User: A tyrosine in a loop of the target, a DUF7693 domain-containing protein, nestles against the framework of a modelled nanobody. How does the rest of this binder meet the site?

Target: MTHRRSPNARDVYQCLRNVALGVHHLEVAARRDGGLIDVGIQGWQLTLALDTEGLAHCVRCQAPDGEQAGLEHWQRYGTNPADLLSLWERTQLERLLAP

Starting nanobody: QVQLVETGGGLVQPGGSLRLSCTASGFIIGDYASRWVRQAPGKGLEWLSGIRRSTNRTTYADSVKGRFTISRDNAKNTLYLQMNSLQPDDTAVYFCAAEGVIFDDGGYYYDGMDYWGQGTQVTVSS

Backbone model:
């Protein structure tokens, strides 16, 4: 029996934190209407939403093992991955996500 | 002991207001992302609102936007939910919850935490 599980907010947060710390590279795959940015990070694929105040939330993710999660998964029970970022971590990520 | 305790629930008439409180013990609530979630009778959990770690940026579900306000008082280690214009379908048990990650001295992941209170009943009825 497989024990694969959908990524929780803490899994995605750690992925983002490693980028903020400079440990992993963030590759911008696409910038879409409505402030959406698709990124790749060490086999993760994320869609991030930015607004006029900066990084708003992670919309969806796919882990390297193929498991997916998104807004309905996280916000129905808990916290969006972006909510776990410290001010410093968020600032680093926003610089990397700027056009 | 790590604990979240909700208070402030009760019976209220339609159109009325309540303020829920959630007091943290054993940790500093402002160091974690916090949220309010409710469960109506016979229904699943419904996230309502969240407040970011270390900042005052807030988010709301569309169903409560404009009626509910989340806030945090770090001096009292307490999370609040101000609920206005309450209607019968707001009847539910309301939970507060706090989520975060603990790192070791080298900055590596050590543990995850997702703490929930026991809930407080809100009943909106004539």

Model: With each chain numbered sequentially, that tyrosine is target Tyr77, lying against binder Leu45 and Trp116. CDR2 presents arginines to target Asp51 and Asp83, while CDR3 covers the target helix bearing Arg10, Tyr13, Gln14 and Arg17. Every structure and change in binding here is a prediction, not a measurement.

User: Does changing arginine 52 to tyrosine and glycine 107 to glutamate make this binder stickier?

Model: No, it is predicted to be far less sticky. In the parent sequence, CDR2's Arg52 forms a salt bridge with target Asp83, and the backbone of CDR3's Gly107 hydrogen-bonds to target Arg17. The variant cannot be placed reliably, and either substitution could be responsible.

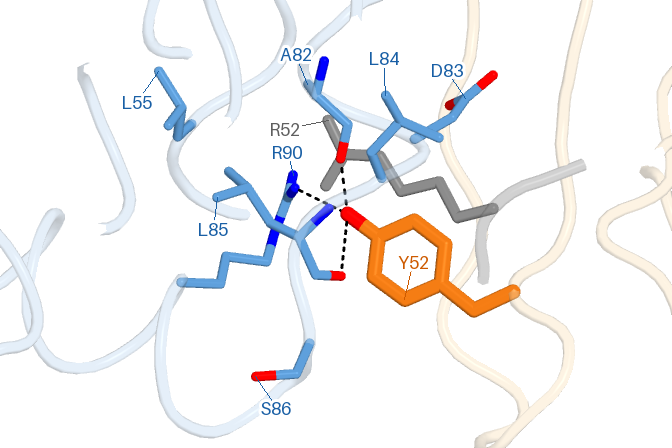
Arginine 52 to tyrosine, with the old side chain gray, the new one orange, and target residues including Asp83 and Arg90 blue. Dashes in these pictures mark polar contacts in a single prediction; a bond that most other predictions lack is treated as absent in the text.

User: Predict the consequence of tyrosine 109 to leucine with glycine 112 to arginine.

Model: Probably much weaker engagement, with no dependable bound arrangement. In the parent's CDR3, Tyr109 rests on target Gln14 and Gly112 grazes target Arg10. A new arginine might repel Arg10, though its effect is not isolated.

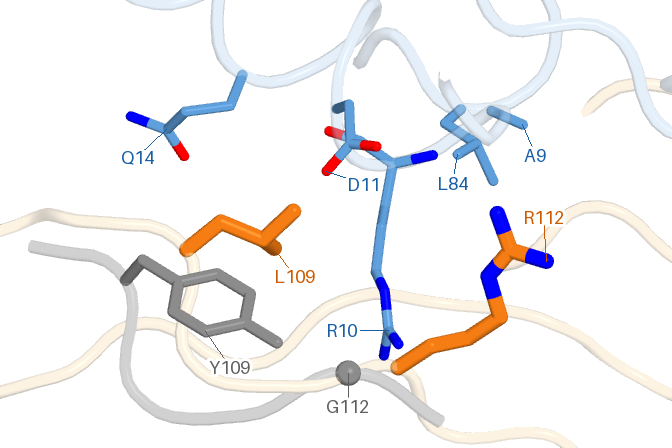
Tyrosine 109 to leucine and glycine 112 to arginine, near target Arg10, Asp11 and Gln14.

User: Is arginine 52 to leucine with glycine 100 to alanine an improvement?

Model: No, a large predicted regression, and the binder's position becomes uncertain. Leucine cannot reproduce Arg52's salt bridge or its hydrogen bonds to the backbone of target Leu55 and Ala56. Alanine also adds a methyl group where CDR3 passes target Arg10 and Leu84, so both may contribute.

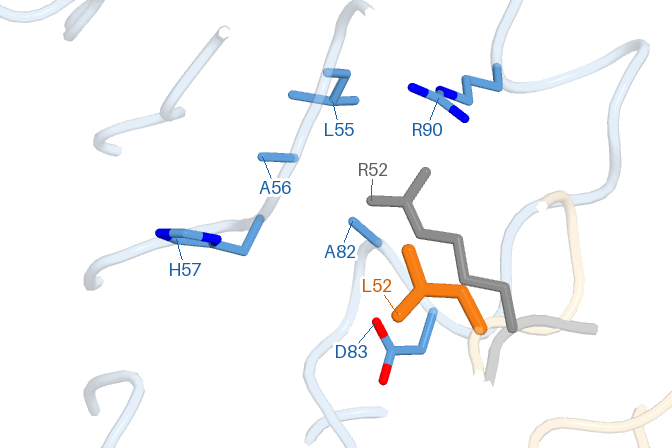
Arginine 52 to leucine, near target Leu55, Ala56 and Asp83.

User: Is binding preserved with tyrosine 109 to proline?

Model: Preserved and improved, by prediction, so this becomes the parent sequence. Proline keeps the contact with target Gln14, while binder Val101 now touches Gln14 too, and binder Arg52 settles against target Ala56. Proline restricts the backbone and may steady CDR3; the aromatic ring appears dispensable.

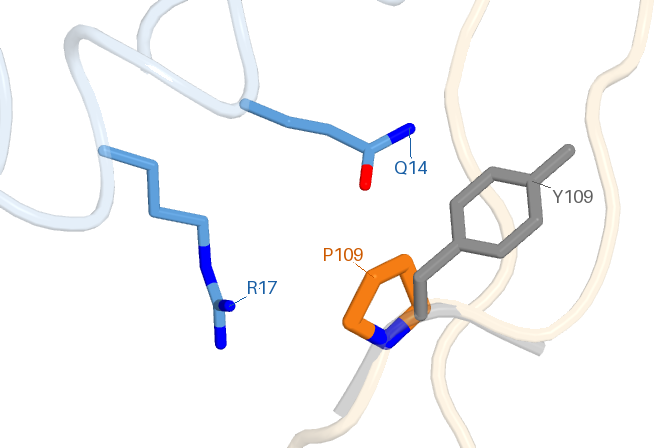
Tyrosine 109 to proline, beside target Gln14 and Arg17.

User: Does arginine 57 to asparagine with glycine 100 to valine retain, exceed or fall short of the parent's binding?

Model: It is computed to fall far short. The parent's Arg57, in CDR2, pairs with target Asp51 and Glu53, salt bridges that neutral asparagine cannot make. Valine adds branched bulk near target Leu84. No trustworthy complex emerges to show which matters more.

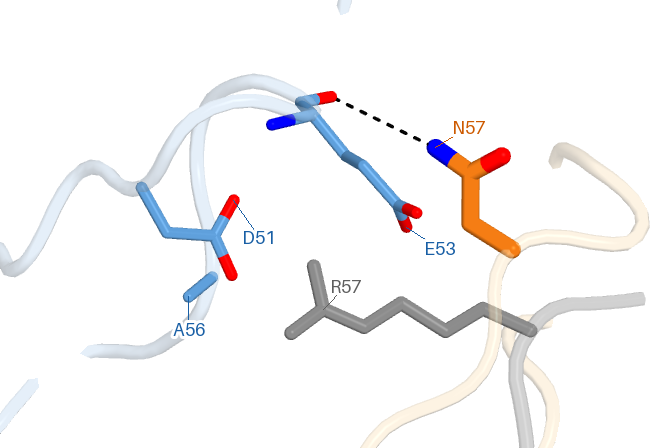
Arginine 57 to asparagine, near target Asp51, Glu53 and Ala56.

User: Does the nanobody bind better with serine 54 to aspartate and methionine 113 to lysine?

Model: No, predicted binding is about the same, and the parent sequence stays. In CDR2, Asp54 lies against target Ser86 and Leu87, which serine only brushes, and hydrogen-bonds to the Leu87 backbone. CDR3's Lys113, like methionine, hardly reaches target Arg10. Binder Arg52 loses its packing against target Ala56, perhaps offsetting the gains.

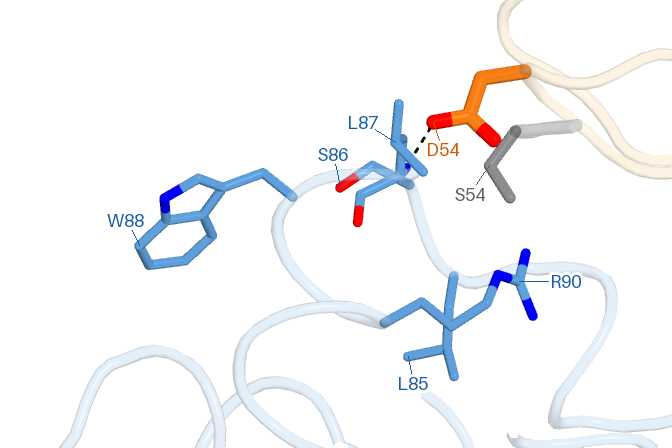
Serine 54 to aspartate, beside target Ser86 and Leu87.

User: Does serine 54 to aspartate with glutamate 99 to isoleucine make it stickier?

Model: No, far less sticky in the prediction, with no clear docking position. CDR3's Glu99 forms a salt bridge with target Arg10 and a hydrogen bond with target Thr79, and isoleucine's side chain can do neither. Since Asp54 is tolerated in the previous variant, losing glutamate is the likelier cause.

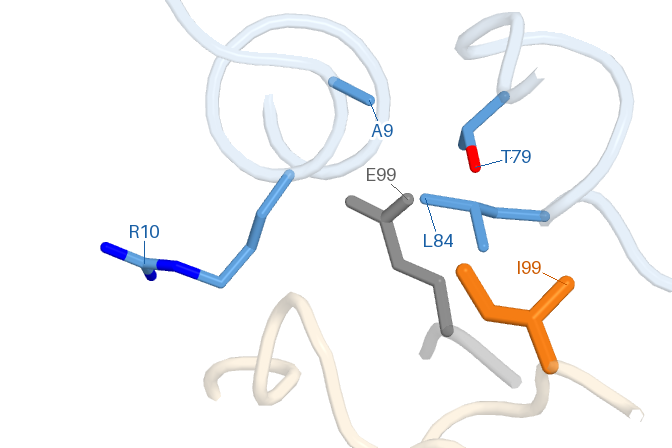
Glutamate 99 to isoleucine, near target Arg10, Thr79 and Leu84.

User: What does glycine 100 to tryptophan do to target engagement?

Model: It probably weakens it greatly. Glycine only skims target Arg10 and Leu84, yet this substitution alone leaves no reliable complex. Alanine and valine here also appear in much poorer variants, suggesting that the loop lacks room for a side chain or needs glycine's backbone freedom.

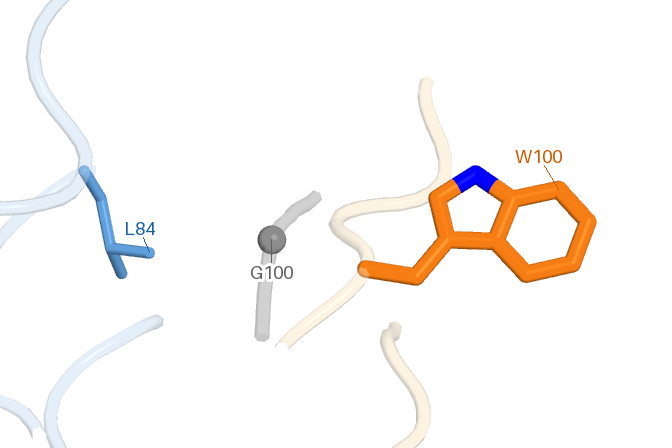
Glycine 100 to tryptophan, near target Leu84.

User: Does arginine 57 to tyrosine with phenylalanine 103 to isoleucine improve binding?

Model: No, it is a predicted regression. Tyr57 still touches target Ala56 but gives up the salt bridges to Asp51 and Glu53. In CDR3, Ile103 keeps target Arg17 but loses phenylalanine's contact with target Tyr13, and binder Val101 leaves target Gln14. Lost charge pairing and lost aromatic packing are both plausible costs.

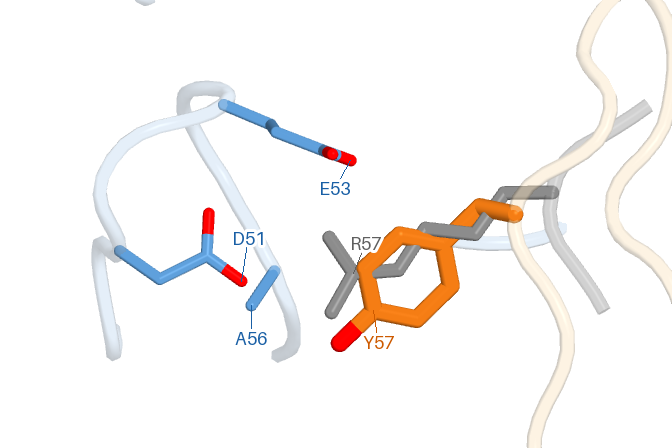
Arginine 57 to tyrosine, near target Asp51, Glu53 and Ala56.

User: Is binding preserved with serine 54 to aspartate and glycine 112 to aspartate?

Model: It is predicted to improve, and both substitutions enter the parent sequence. Asp54 again hydrogen-bonds to the backbone of target Leu87. Asp112 turns glycine's glancing contact with target Arg10 into packing and a salt bridge, joining binder Glu99 around that positive charge. The earlier unchanged outcome with Asp54 points toward Asp112, although neither is tested alone.

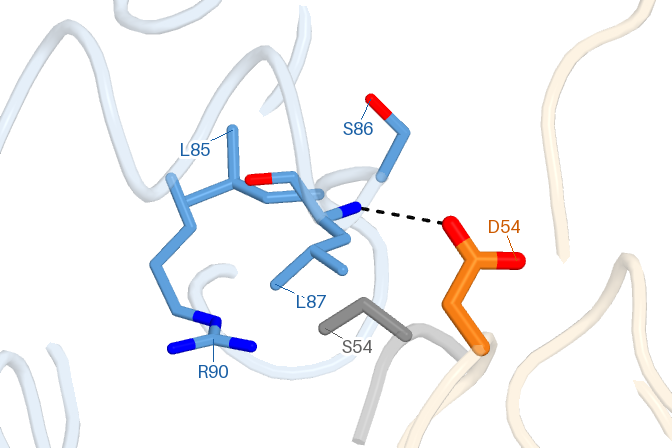
Serine 54 to aspartate, with target Ser86, Leu87 and Arg90.

User: How does arginine 52 to valine with glutamate 99 to histidine compare with this parent?

Model: Its expected binding falls short. Val52 touches target Asp83 without the salt bridge, and the hydrogen bonds to target Leu55 and Ala56 disappear. His99 keeps a hydrogen bond to target Thr79 but loses target Arg10. Each substitution removes a charge pair, so either could explain the decline.

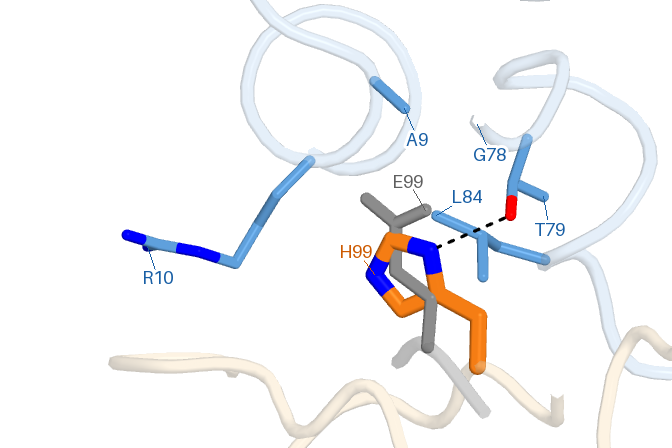
Glutamate 99 to histidine, near target Arg10, Thr79 and Leu84.

User: Does it bind better with arginine 53 to methionine and arginine 57 to histidine?

Model: No, modelled binding is far worse, and the variant finds no convincing placement. The parent's Arg53, in CDR2, lies along target Leu84, Leu85 and Ser86, while Arg57 pairs with target Asp51 and Glu53. Replacing both long, positive side chains may disturb packing and charge pairing together.

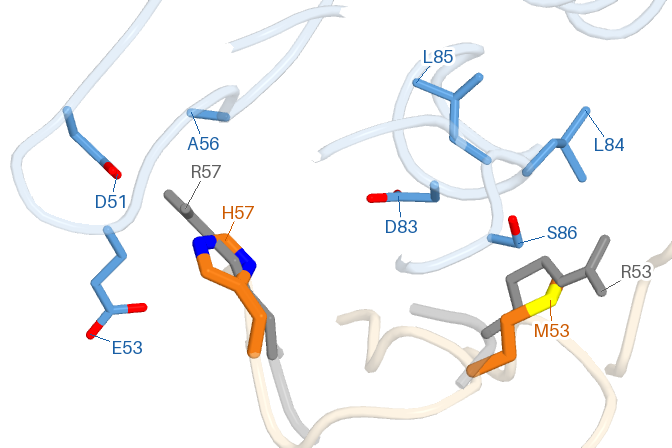
Arginine 53 to methionine and arginine 57 to histidine, with target Asp51, Glu53 and Asp83 through Ser86.

User: Does arginine 53 to threonine alone make it stickier?

Model: No, it is expected to be much less sticky. The main-chain hydrogen bond with target Asp83 survives, but the packing along target Leu84, Leu85 and Ser86 is gone. Threonine seems too short to cover that stretch, and a new contact between binder Thr55 and target Leu87 does not compensate.

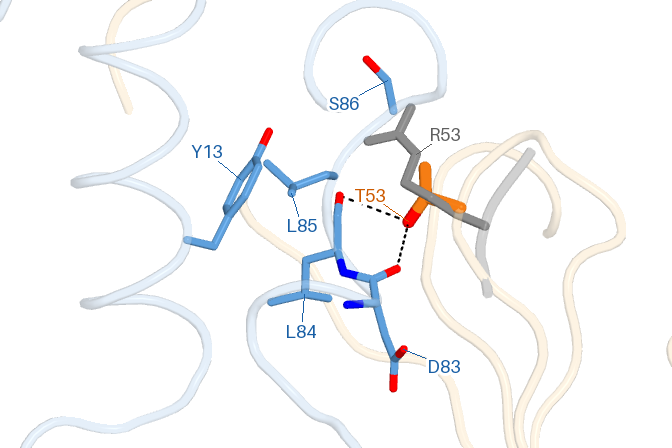
Arginine 53 to threonine, near target Tyr13 and Asp83 through Ser86.

User: Predict the consequence of threonine 55 to serine with methionine 113 to lysine.

Model: Probably stronger engagement, making this the parent sequence. CDR2's Ser55 gives up threonine's faint contacts with target Leu87 and Arg90, and position 113 still only brushes target Arg10, so the direct contacts do not explain the gain. Binder Arg53 acquires a hydrogen bond to target Tyr13 while leaving Leu85, which may reflect a helpful indirect adjustment.

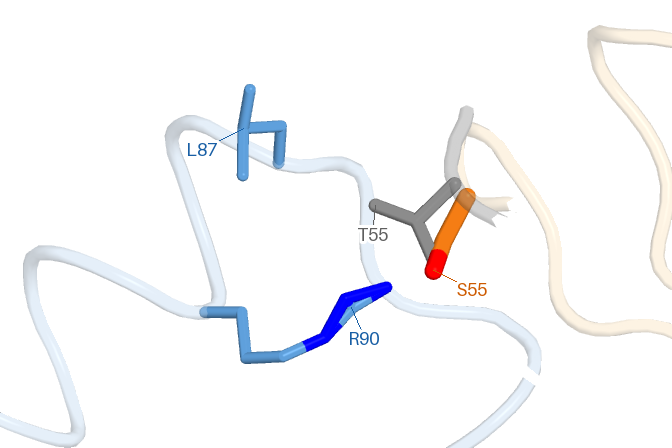
Threonine 55 to serine, near target Leu87 and Arg90.

User: Is glycine 107 to serine with lysine 113 to histidine an improvement?

Model: No, a large computed regression. Neither new residue holds a lasting target contact, and Gly107's backbone hydrogen bond to target Arg17 vanishes, as does binder Arg53's bond to target Tyr13. Glycine may permit a turn that presents the backbone to Arg17, though His113 could share the blame.

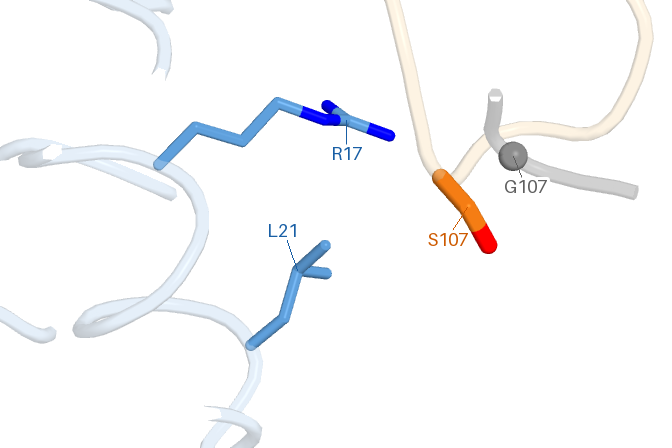
Glycine 107 to serine, with target Arg17 and Leu21.

User: Is binding preserved with glycine 107 to lysine and lysine 113 to aspartate?

Model: No, predicted binding is sharply reduced. The backbone bond to target Arg17 is lost again, and Asp113 forms no salt bridge with target Arg10. Binder Leu45 and Trp47 also lose their packing against target Tyr77. Acidic, neutral and basic replacements of Gly107 all accompany large losses, suggesting that loop shape matters, although each comes with another substitution.

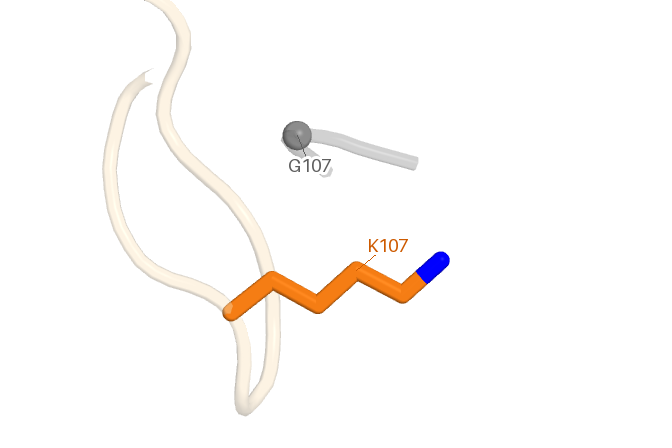
Glycine 107 to lysine, with the old binder laid onto the new pose and no target residue close enough to draw.

User: Which design is best overall?

Model: The one combining serine 54 to aspartate, threonine 55 to serine, tyrosine 109 to proline, glycine 112 to aspartate and methionine 113 to lysine. It is predicted to bind far better than the starting nanobody, with a confidently modelled interface.

Its sequence: QVQLVETGGGLVQPGGSLRLSCTASGFIIGDYASRWVRQAPGKGLEWLSGIRRDSNRTTYADSVKGRFTISRDNAKNTLYLQMNSLQPDDTAVYFCAAEGVIFDDGGYPYDDKDYWGQGTQVTVSS

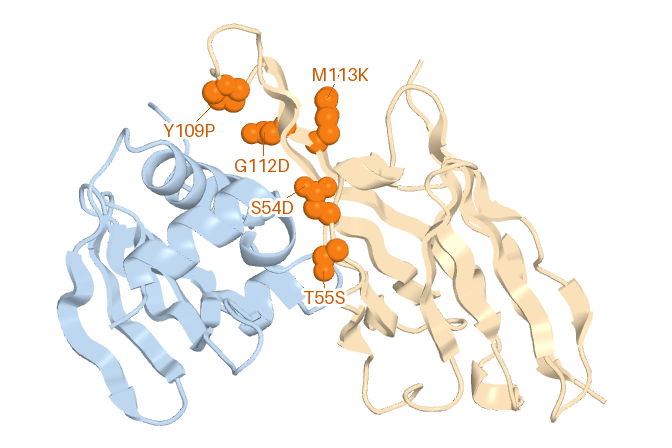
The whole final complex, with the target pale blue, the binder pale orange and side chains that differ from the start as orange spheres.

User: What does this target want from a binder?

Model: The predictions favor matching charges on two fronts. In CDR2, arginines at 52 and 57 meet target Asp83 and Asp51, while in CDR3, acidic residues at 99 and 112 share target Arg10. A long arginine at binder position 53 reaches target Tyr13, Leu84 and Ser86, and aspartate at 54 suits the backbone of target Leu87.

Around these, the favored design sets nonpolar Val101, aromatic Phe103 and rigid Pro109 against the target helix, and cradles target Tyr77 with hydrophobic framework residues Val37, Leu45, Trp47 and Trp116, which no variant tests. The predictions argue against removing the charge pairs, shortening Arg53, or adding side chains at Gly100 and probably Gly107, where the smallest residue appears to let CDR3 fit the target.